# Reading a Nanobody Interface, One Mutant at a Time

The target is a DUF3553 domain-containing protein from Bacteroidota, possibly one domain of a longer chain.

Target sequence: MVEHTPSSDFVASDTSGLKEGDKVEHQKFGFGVVIKMEGAAHNPIATVKFDQNGEKKIMLNYAKLRIL

The binder is a nanobody, numbered here simply by position along the chain.

Starting nanobody: QVQLVESGGGLVQAGGSLRLSCAASGRTSSIYQMGWFRQAQGKEREFVATITWIGGIPYYTNSVKGRFTISRDDATNTVYLQMNSLKPEDTAIYYCAADLSVDYVISTRAKDYDYWGQGTQVTVSS

Backbone model:
Amino acid sequence: MVEHTPSSDFVASDTSGLKEGDKVEHQKFGFGVVIKMEGAAHNPIATVKFDQNGEKKIMLNYAKLRIL
Amino acid sequence: QVQLVESGGGLVQAGGSLRLSCAASGRTSSIYQMGWFRQAQGKEREFVATITWIGGIPYYTNSVKGRFTISRDDATNTVYLQMNSLKPEDTAIYYCAADLSVDYVISTRAKDYDYWGQGTQVTVSS
């Protein structure tokens, strides 16, 4: 894993509108692009392709993402 | 300092069912998710299913969706894999694995898991 230094003003976004193609920042995994949305509506999962850390399946109800 | 013990493997005819169990002991309060991998002879270990402790969210590889069900019992720190409609292609050693990393990621790669059981053989005859 390549460690990411978060943006100095990182604030997690409301992800209720997150969709394929959105660009995001994760505090640990860095910058990436959403490539898939799946999971139940009440437990959405986003697959994000991070520039430095590969694909991760993110549990959106629990994880913090900043939408760029 | 987590030990995982699988049970429930065996020989079954195609179309049959088996239920695998994985009991965790030791420092189990640190477990974030537990899952199942399998390794057929001559092949690499492949992801089967996982379930998270927070939210109880299951996730499956495509080839087992609708046939396999992963569940957990928090009181006993045990995870189960109910395998229905078994096919000869499901023949493998099944390994239980535990991931202690709290990053709210569904972990589907073997390298994401910190502790492993000894494996239990499942053989599906035609």

All structures and binding effects below are computed by a model judging the interface; none is measured in a laboratory.

The site on the target mixes greasy and charged residues. Strands supply Glu38, Ile45, Lys56, Lys57 and Met59, while loops supply Phe29, Asn43, Tyr62 and Ala63. The nanobody meets them with two loops. From CDR2, Thr52 and Ile57 lie against Met59, Ile57 also reaches Asn43, Ile54 sits on Tyr62, and Tyr59 hydrogen-bonds to Glu38 and Lys57. From CDR3, Asp103 and Val105 lie on Phe29, and Val105 also touches Lys56. Tyr104 and Ile106 pair backbone to backbone with Met59 and Lys57, and Thr108 rests on Lys57. Arg109 sits near Lys56, positive beside positive.

Each mutant starts from the best design so far. Its swaps are kept only if the prediction improves.

## 1. Thr52 to Asn

Q: Thr52, in the binder's CDR2, rests against the target's Met59. What happens when it becomes Asn, a slightly larger and more polar residue?

A: The mutant is predicted to bind worse, so Thr52 stays. The model cannot place the new complex reliably, which leaves no new contacts to read. A likely reason is that Asn's polar amide suits greasy Met59 less well than Thr's methyl group does.

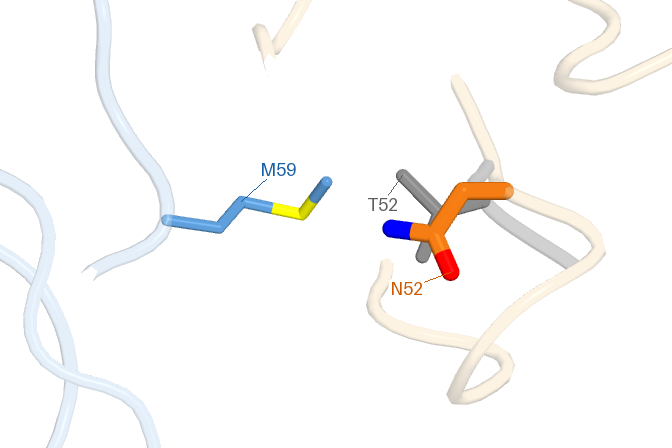
Close-up of Thr52 to Asn, with the old side chain in gray, the new one in orange and the target's Met59 in blue. Each close-up shows one of several predicted models, with close polar atoms joined by dashes; the discussion ignores those that don't recur across predictions.

## 2. Ile54 to Leu, Ile57 to Trp, Tyr104 to Met, Arg109 to Thr

Q: This mutant changes both loops. In CDR2, Ile54 touches the target's Tyr62, and Ile57 touches Asn43 and Met59. In CDR3, Tyr104 lies on Tyr62 and Ala63 and pairs through its backbone with Met59, while Arg109 sits near Lys56. Can four swaps work together?

A: Together they are predicted to diminish binding by a wide margin, and none is kept. No trustworthy arrangement emerges, so the blame cannot be divided. One plausible factor is size: Trp is much bulkier than Ile at position 57.

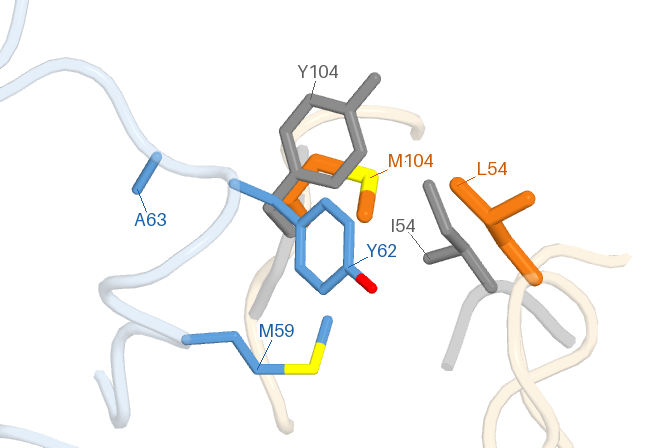
Close-up of Tyr104 to Met and Ile54 to Leu, near the target's Met59, Tyr62 and Ala63.

## 3. Gly55 to Leu, Tyr59 to Trp, Tyr104 to Gln, Arg109 to Lys

Q: Gly55 only grazes the target's Tyr62. Tyr59 hydrogen-bonds to Glu38 and Lys57 and also lies against Ile45. Tyr104 covers Tyr62 and Ala63, with a backbone link to Met59, and Arg109 stays close to Lys56. What do Leu, Trp, Gln and Lys do in their places?

A: The prediction is strongly deleterious, and the best design so far is unchanged. The modelled complex is too uncertain to show replacement contacts. Gln has no aromatic ring to lay on Tyr62, which may contribute, but the four effects cannot be separated.

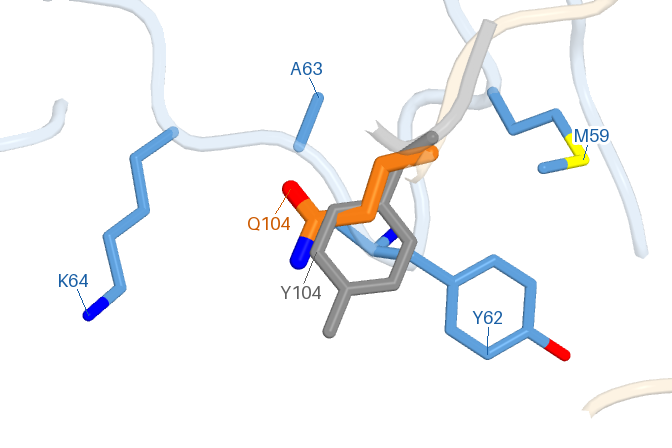
Close-up of Tyr104 to Gln, with the target's Met59, Tyr62, Ala63 and Lys64.

## 4. Asp103 to Pro

Q: Asp103, in CDR3, lies against the target's Phe29. What if this charged residue becomes Pro, which is uncharged and rigid?

A: This swap is predicted to be beneficial, so Pro103 joins the best design so far. Oddly, Pro103 makes no lasting contact with the target. Removing a charge from beside an aromatic ring may help, but the contacts alone do not explain the gain.

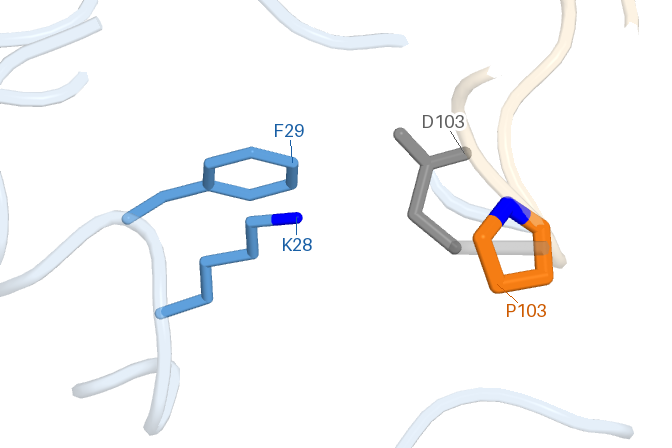
Close-up of Asp103 to Pro, beside the target's Lys28 and Phe29.

## 5. Met34 to Ile, Ile57 to Val, Val102 to Leu, Val105 to Leu

Q: Here one greasy residue replaces another four times. Met34, in CDR1, does not touch the target. Ile57, in CDR2, now touches Asn43, and CDR3's Val102 and Val105 both lie on Phe29. Do these modest changes of shape matter?

A: Binding is predicted to improve, and all four swaps are carried forward. Val57 touches Asn43 and Met59. Leu105 keeps Phe29 and adds Lys56 and Ile58, while Leu102 loses its hold on Phe29. The longer Leu105 probably covers more of the target, though the gain belongs to the group.

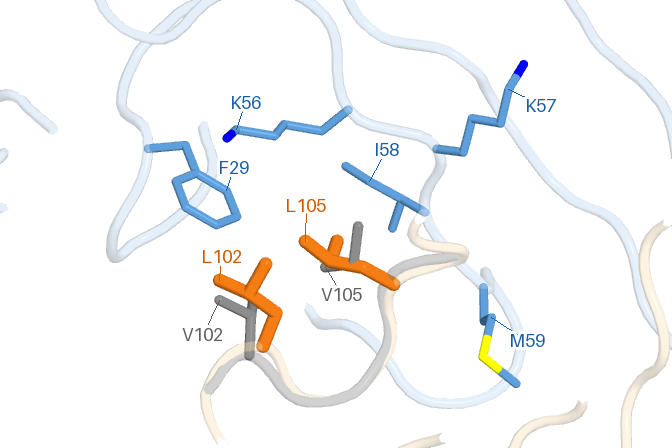
Close-up of Val105 to Leu and Val102 to Leu, with the target's Phe29, Lys56, Lys57, Ile58 and Met59.

## 6. Thr52 to Gly, Gly55 to Tyr, Tyr59 to Asp

Q: All three positions are in CDR2. Thr52 rests on the target's Met59, Gly55 brushes Tyr62, and Tyr59 bonds to Glu38 and Lys57 while lying on Ile45. What follows when the first loses its side chain, the second gains a large one and the third turns acidic?

A: The mutant is predicted to bind far worse, so the three original residues remain. Its pose is unreliable and gives no new contacts. Asp59 would bring a negative charge towards the negative Glu38, a likely penalty, but the other two swaps may matter as well.

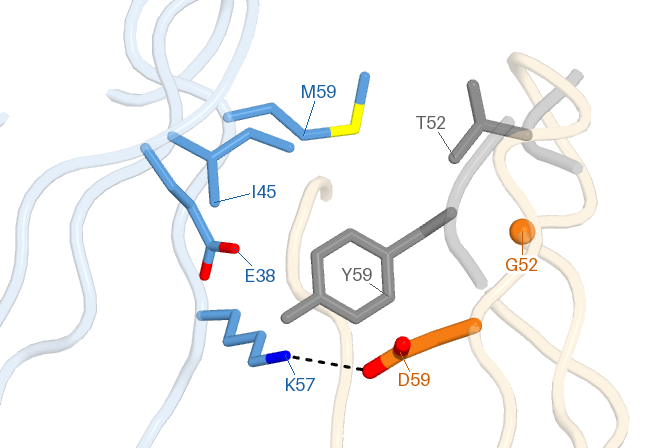
Close-up of Tyr59 to Asp and Thr52 to Gly, around the target's Glu38, Ile45, Lys57 and Met59.

## 7. Tyr59 to Ser, Leu105 to Phe, Ile106 to Pro

Q: Tyr59 holds the target's Glu38 and Lys57 and covers Ile45. Leu105 covers Phe29, Lys56 and Ile58. Ile106 touches Ile45, Lys57 and Met59 and pairs through its backbone with Lys57. Can Ser, Phe and Pro take over?

A: A large loss of binding is predicted, and nothing is carried forward. The model finds no dependable fit for the trio. Ser is much smaller than Tyr and has no ring, so it probably leaves part of the surface uncovered; how much each swap costs is unknown.

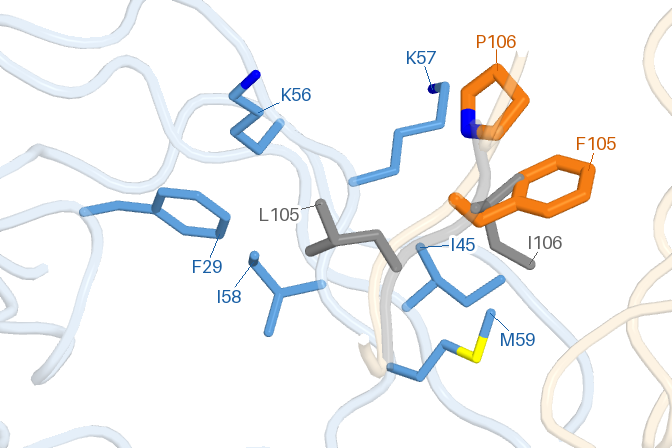
Close-up of Leu105 to Phe and Ile106 to Pro, with the target's Phe29, Ile45, Lys56, Lys57, Ile58 and Met59.

## 8. Ile54 to Thr, Val57 to Phe, Tyr59 to Gln, Arg109 to Lys

Q: Ile54 sits on the target's Tyr62, Val57 on Asn43 and Met59, and Tyr59 on Glu38, Ile45 and Lys57, with hydrogen bonds to the first and last. Arg109 lies near Lys56. Do a smaller polar residue, a bulky ring, a flexible amide and a different positive charge serve as well?

A: They are predicted to be highly deleterious in combination, so the best design so far stands. Contacts cannot be assigned with confidence. Gln59 is polar but lacks Tyr's aromatic ring, which may weaken the cover over Ile45.

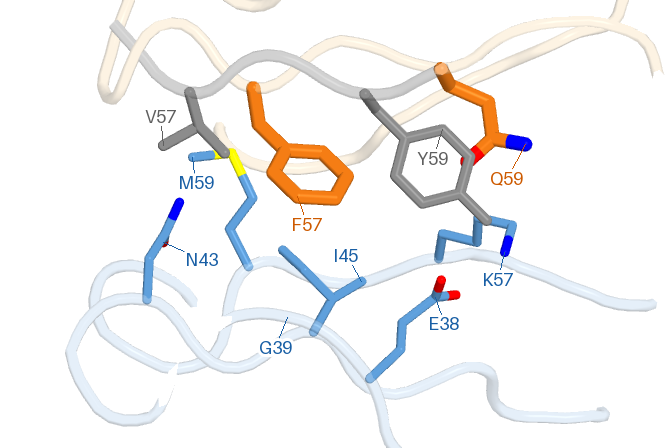
Close-up of Tyr59 to Gln and Val57 to Phe, near the target's Glu38, Gly39, Asn43, Ile45, Lys57 and Met59.

## 9. Ile54 to Thr, Tyr59 to Asp, Tyr104 to His

Q: Ile54 and Tyr104 both lie on the target's Tyr62. Tyr104 also covers Ala63 and pairs through its backbone with Met59, and Tyr59 grips Glu38 and Lys57. How does the interface respond to Thr, Asp and His?

A: Binding is predicted to diminish sharply, and all three swaps are dropped. Once again the placement is too uncertain to interpret. Thr54 is less greasy than Ile, and Asp59 is negative near Glu38; either could hurt, and the mutant does not tell them apart.

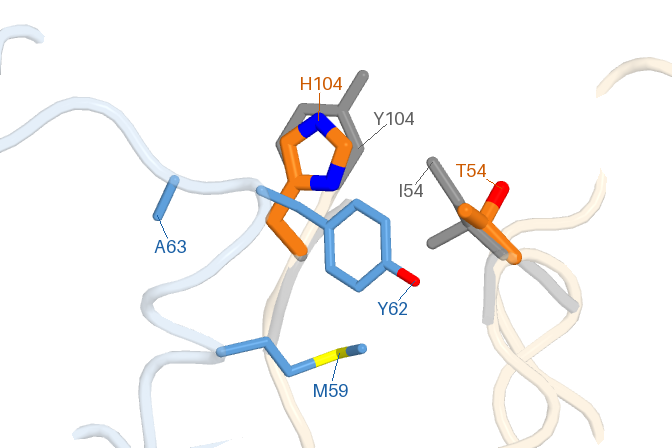
Close-up of Tyr104 to His and Ile54 to Thr, with the target's Met59, Tyr62 and Ala63.

## 10. Tyr32 to Lys, Trp53 to Phe, Ala110 to Val

Q: None of these residues, one in each CDR, has a lasting contact with the target. Can swaps away from the interface still change binding?

A: Yes, in the model: the trio is predicted to boost binding, and all three swaps are kept. The new side chains do not touch the target either. Instead, Leu102 now lies on Lys28 and Phe29, and Tyr104 reaches His26, while Leu105 lets go of Ile58. The swaps may act indirectly by shifting the loops, but the contacts do not show how.

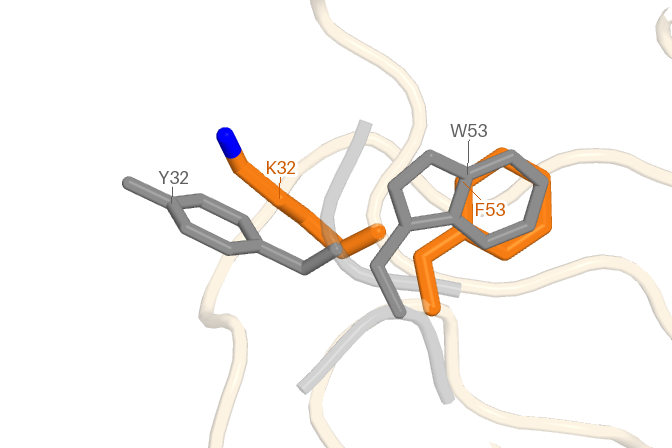
Close-up of Tyr32 to Lys and Trp53 to Phe, with no target residue close enough to be drawn.

## 11. Ser101 to Gly, Lys111 to Ser, Asp112 to Glu

Q: These three CDR3 residues also stay clear of the target. Does changing them alter the fit?

A: The set is predicted to be neutral, so the best design so far is retained. The new residues remain off the target. The side chain of unchanged Arg109 gains a hydrogen bond to the backbone of Glu55, yet this brings no predicted benefit, and the contacts do not say why.

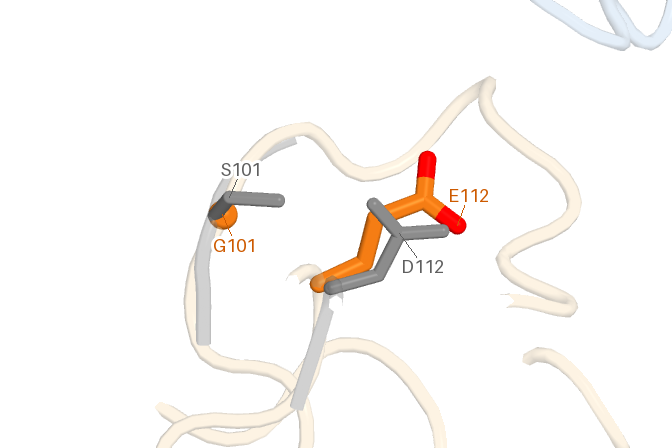
Close-up of Ser101 to Gly and Asp112 to Glu, with no target residue close enough to be drawn.

## 12. Leu102 to Arg, Leu105 to Ala, Thr108 to Asp, Arg109 to Asp

Q: Leu102 lies on the target's Lys28 and Phe29, Leu105 on Phe29 and Lys56, and Thr108 on Lys57. Arg109 only grazes Glu55. Can new charges make up for lost greasy surface?

A: Not according to the model, which expects far worse binding; the swaps are discarded. Asp108 does form a salt bridge with Lys57. However, Arg102 sits near Lys56, like charge beside like, Ala105 offers only faint contacts, and Tyr104 loses His26. The lost greasy cover probably outweighs the salt bridge.

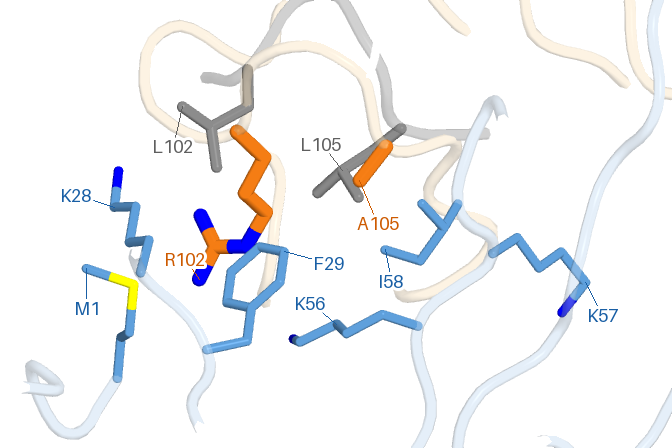
Close-up of Leu105 to Ala and Leu102 to Arg, around the target's Met1, Lys28, Phe29, Lys56, Lys57 and Ile58.

## 13. Val57 to Tyr, Tyr104 to Arg, Ile106 to Leu, Arg109 to Gly

Q: Val57 touches the target's Met59. Tyr104 hydrogen-bonds to His26, covers Tyr62 and Ala63, and pairs with Met59 through its backbone. Ile106 lies on Ile45, Lys57 and Met59, with a backbone link to Lys57, and Arg109 skims Glu55. What do Tyr, Arg, Leu and Gly change?

A: The outcome is predicted to be severely deleterious, leaving the best design so far in place. No firm set of contacts can be given. Arg104 swaps an aromatic ring for a flexible charged chain, a probable mismatch with Tyr62 and Ala63, though three other changes accompany it.

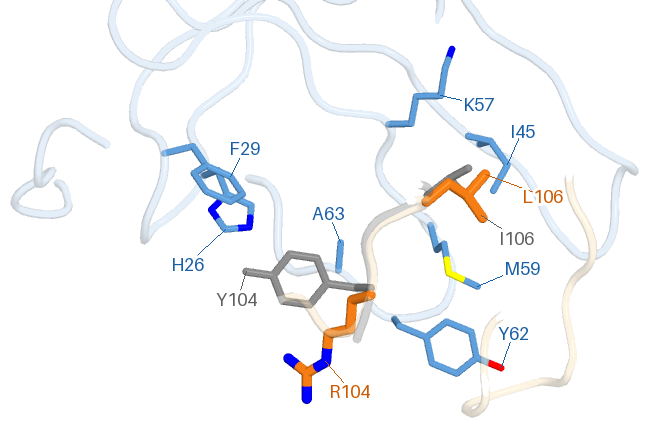
Close-up of Tyr104 to Arg and Ile106 to Leu, with the target's His26, Phe29, Ile45, Lys57, Met59, Tyr62 and Ala63.

## 14. Thr52 to Trp, Tyr104 to Asn, Leu105 to Gln

Q: Thr52 rests on the target's Met59, Tyr104 spans His26, Tyr62 and Ala63, and Leu105 covers Phe29 and Lys56. What if the small residue becomes very large and the other two become polar amides?

A: The model predicts much worse binding, and the swaps go no further. It also fails to settle on a believable pose. Gln105 is more polar than Leu, so it probably suits Phe29 less well, but its share of the loss is not isolated.

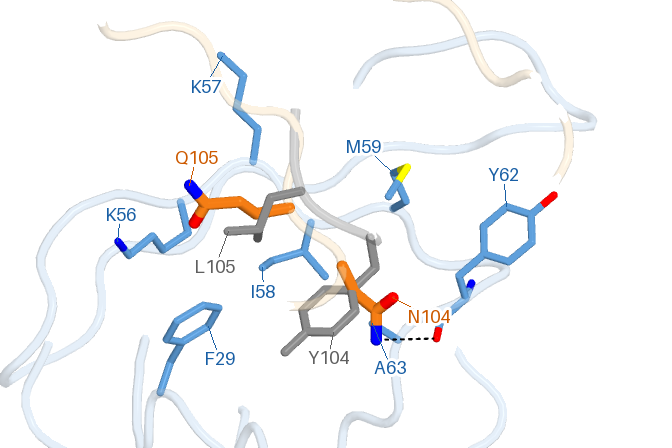
Close-up of Tyr104 to Asn and Leu105 to Gln, near the target's Phe29, Lys56, Lys57, Ile58, Met59, Tyr62 and Ala63.

## 15. Tyr59 to Phe, Leu102 to Trp, Tyr104 to Ile, Leu105 to Asp

Q: Tyr59 bonds to the target's Glu38 and Lys57 and lies on Ile45. Leu102 covers Lys28 and Phe29, Tyr104 spans His26, Tyr62 and Ala63, and Leu105 touches Phe29 and Lys56. Which contacts survive these four swaps?

A: Binding is predicted to be far worse, so none is adopted. Phe59 still covers Glu38, Ile45 and Lys57 but makes no hydrogen bonds. Trp102 merely grazes Met1, Ile104 keeps only Met59, and Asp105 touches Lys56 but not Phe29. The shared loss of aromatic and greasy contacts is the likeliest reason.

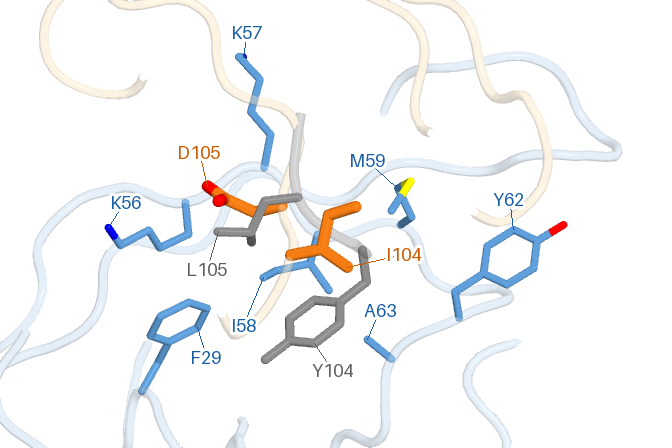
Close-up of Tyr104 to Ile and Leu105 to Asp, with the target's Phe29, Lys56, Lys57, Ile58, Met59, Tyr62 and Ala63.

## 16. Thr52 to Trp, Tyr59 to Phe, Leu105 to Val

Q: Thr52 lies on the target's Met59, Tyr59 bonds to Glu38 and Lys57 while covering Ile45, and Leu105 touches Phe29 and Lys56. Can a larger ring, a ring without its hydroxyl and a shorter greasy chain do the same work?

A: The combination is predicted to diminish binding greatly, and the earlier residues are retained. Trp52 still meets Met59. Phe59 loses both hydrogen bonds and Ile45, and Val105 keeps only Phe29. Unchanged Leu102 and Tyr104 also lose Lys28, Phe29 and His26. Losing the hydroxyl of Tyr59 probably costs something, but its share is unclear.

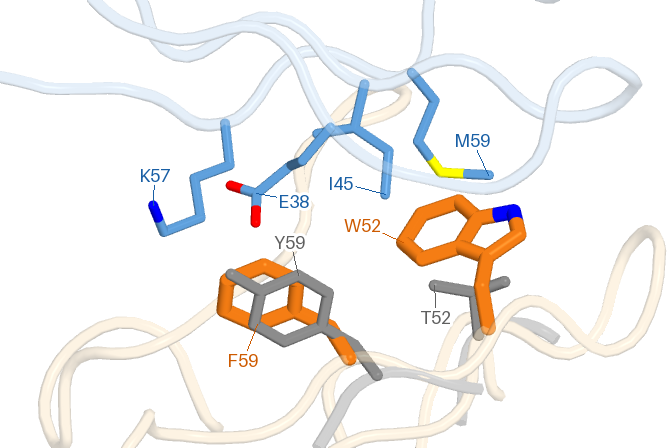
Close-up of Tyr59 to Phe and Thr52 to Trp, around the target's Glu38, Ile45, Lys57 and Met59.

## 17. Leu102 to Gly

Q: Leu102, in CDR3, lies on the target's Lys28 and Phe29. What does the interface lose if that side chain is removed?

A: This single swap is predicted to be strongly deleterious, so Leu102 stays. Gly102 has no lasting contact with the target, and Tyr104 also loses His26. With no side chain, Gly cannot provide the greasy cover that Leu gives Phe29, which is the likely reason.

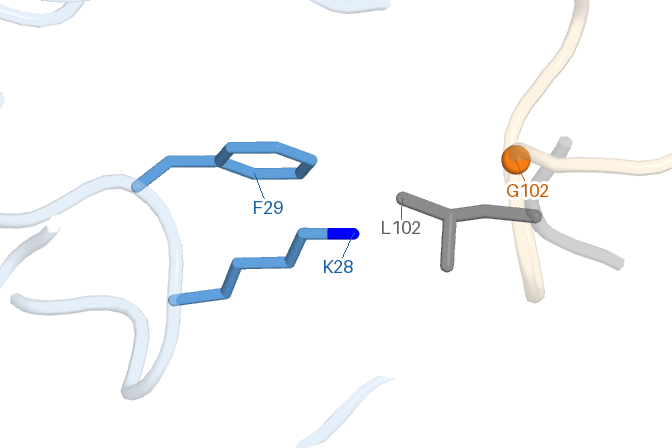
Close-up of Leu102 to Gly, beside the target's Lys28 and Phe29.

## The overall best

The overall best is the design carried forward from mutant 10. It combines Tyr32 to Lys, Met34 to Ile, Trp53 to Phe, Ile57 to Val, Val102 to Leu, Asp103 to Pro, Val105 to Leu and Ala110 to Val, and is predicted to bind far better than the starting nanobody.

Final nanobody: QVQLVESGGGLVQAGGSLRLSCAASGRTSSIKQIGWFRQAQGKEREFVATITFIGGVPYYTNSVKGRFTISRDDATNTVYLQMNSLKPEDTAIYYCAADLSLPYLISTRVKDYDYWGQGTQVTVSS

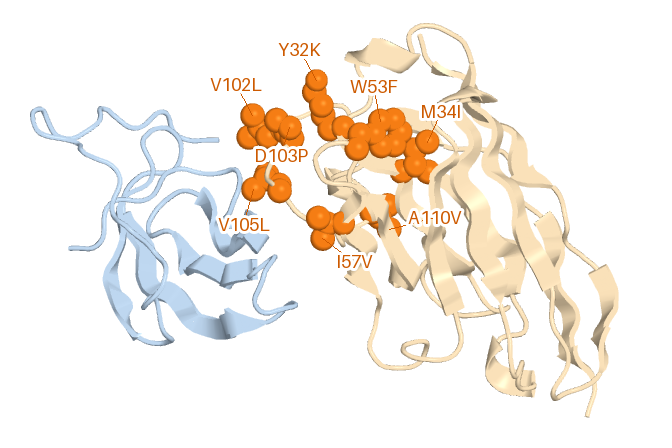
The whole final complex, with the target in pale blue, the binder in pale orange and the side chains that differ from the start as orange spheres.

## What this target wants from a binder

The predictions favor a greasy CDR3 patch over the target's Phe29. Leu102 has the clearest support, since removing its side chain alone is costly. Leu105 arrives in a favorable group, and Phe, Ala, Gln, Asp and Val there all appear in losing groups.

They also favor Tyr at 59 and 104. Tyr59 combines a ring with hydrogen bonds to Glu38 and Lys57; Tyr104 reaches His26, Tyr62 and Ala63. Every mutant that replaces either one is predicted to do far worse, but always with other swaps present.

Small or medium side chains look best along the rest of CDR2: Thr52 and Val57 by Met59, and Ile54 by Tyr62. Only Thr52 to Asn is tested alone; bulky rings at 52 and 57 fail in company. Keeping Ile106 beside Ile45, Lys57 and Met59 is also the safer choice.

It seems wise to avoid an acid at 59, near Glu38, and not to trade greasy cover for charge: the salt bridge from Asp108 to Lys57 does not rescue its mutant. Pro103 is favored over Asp, although its contacts do not explain why. Finally, residues away from the target deserve attention, because swaps there are predicted to help in one group and to be neutral in another.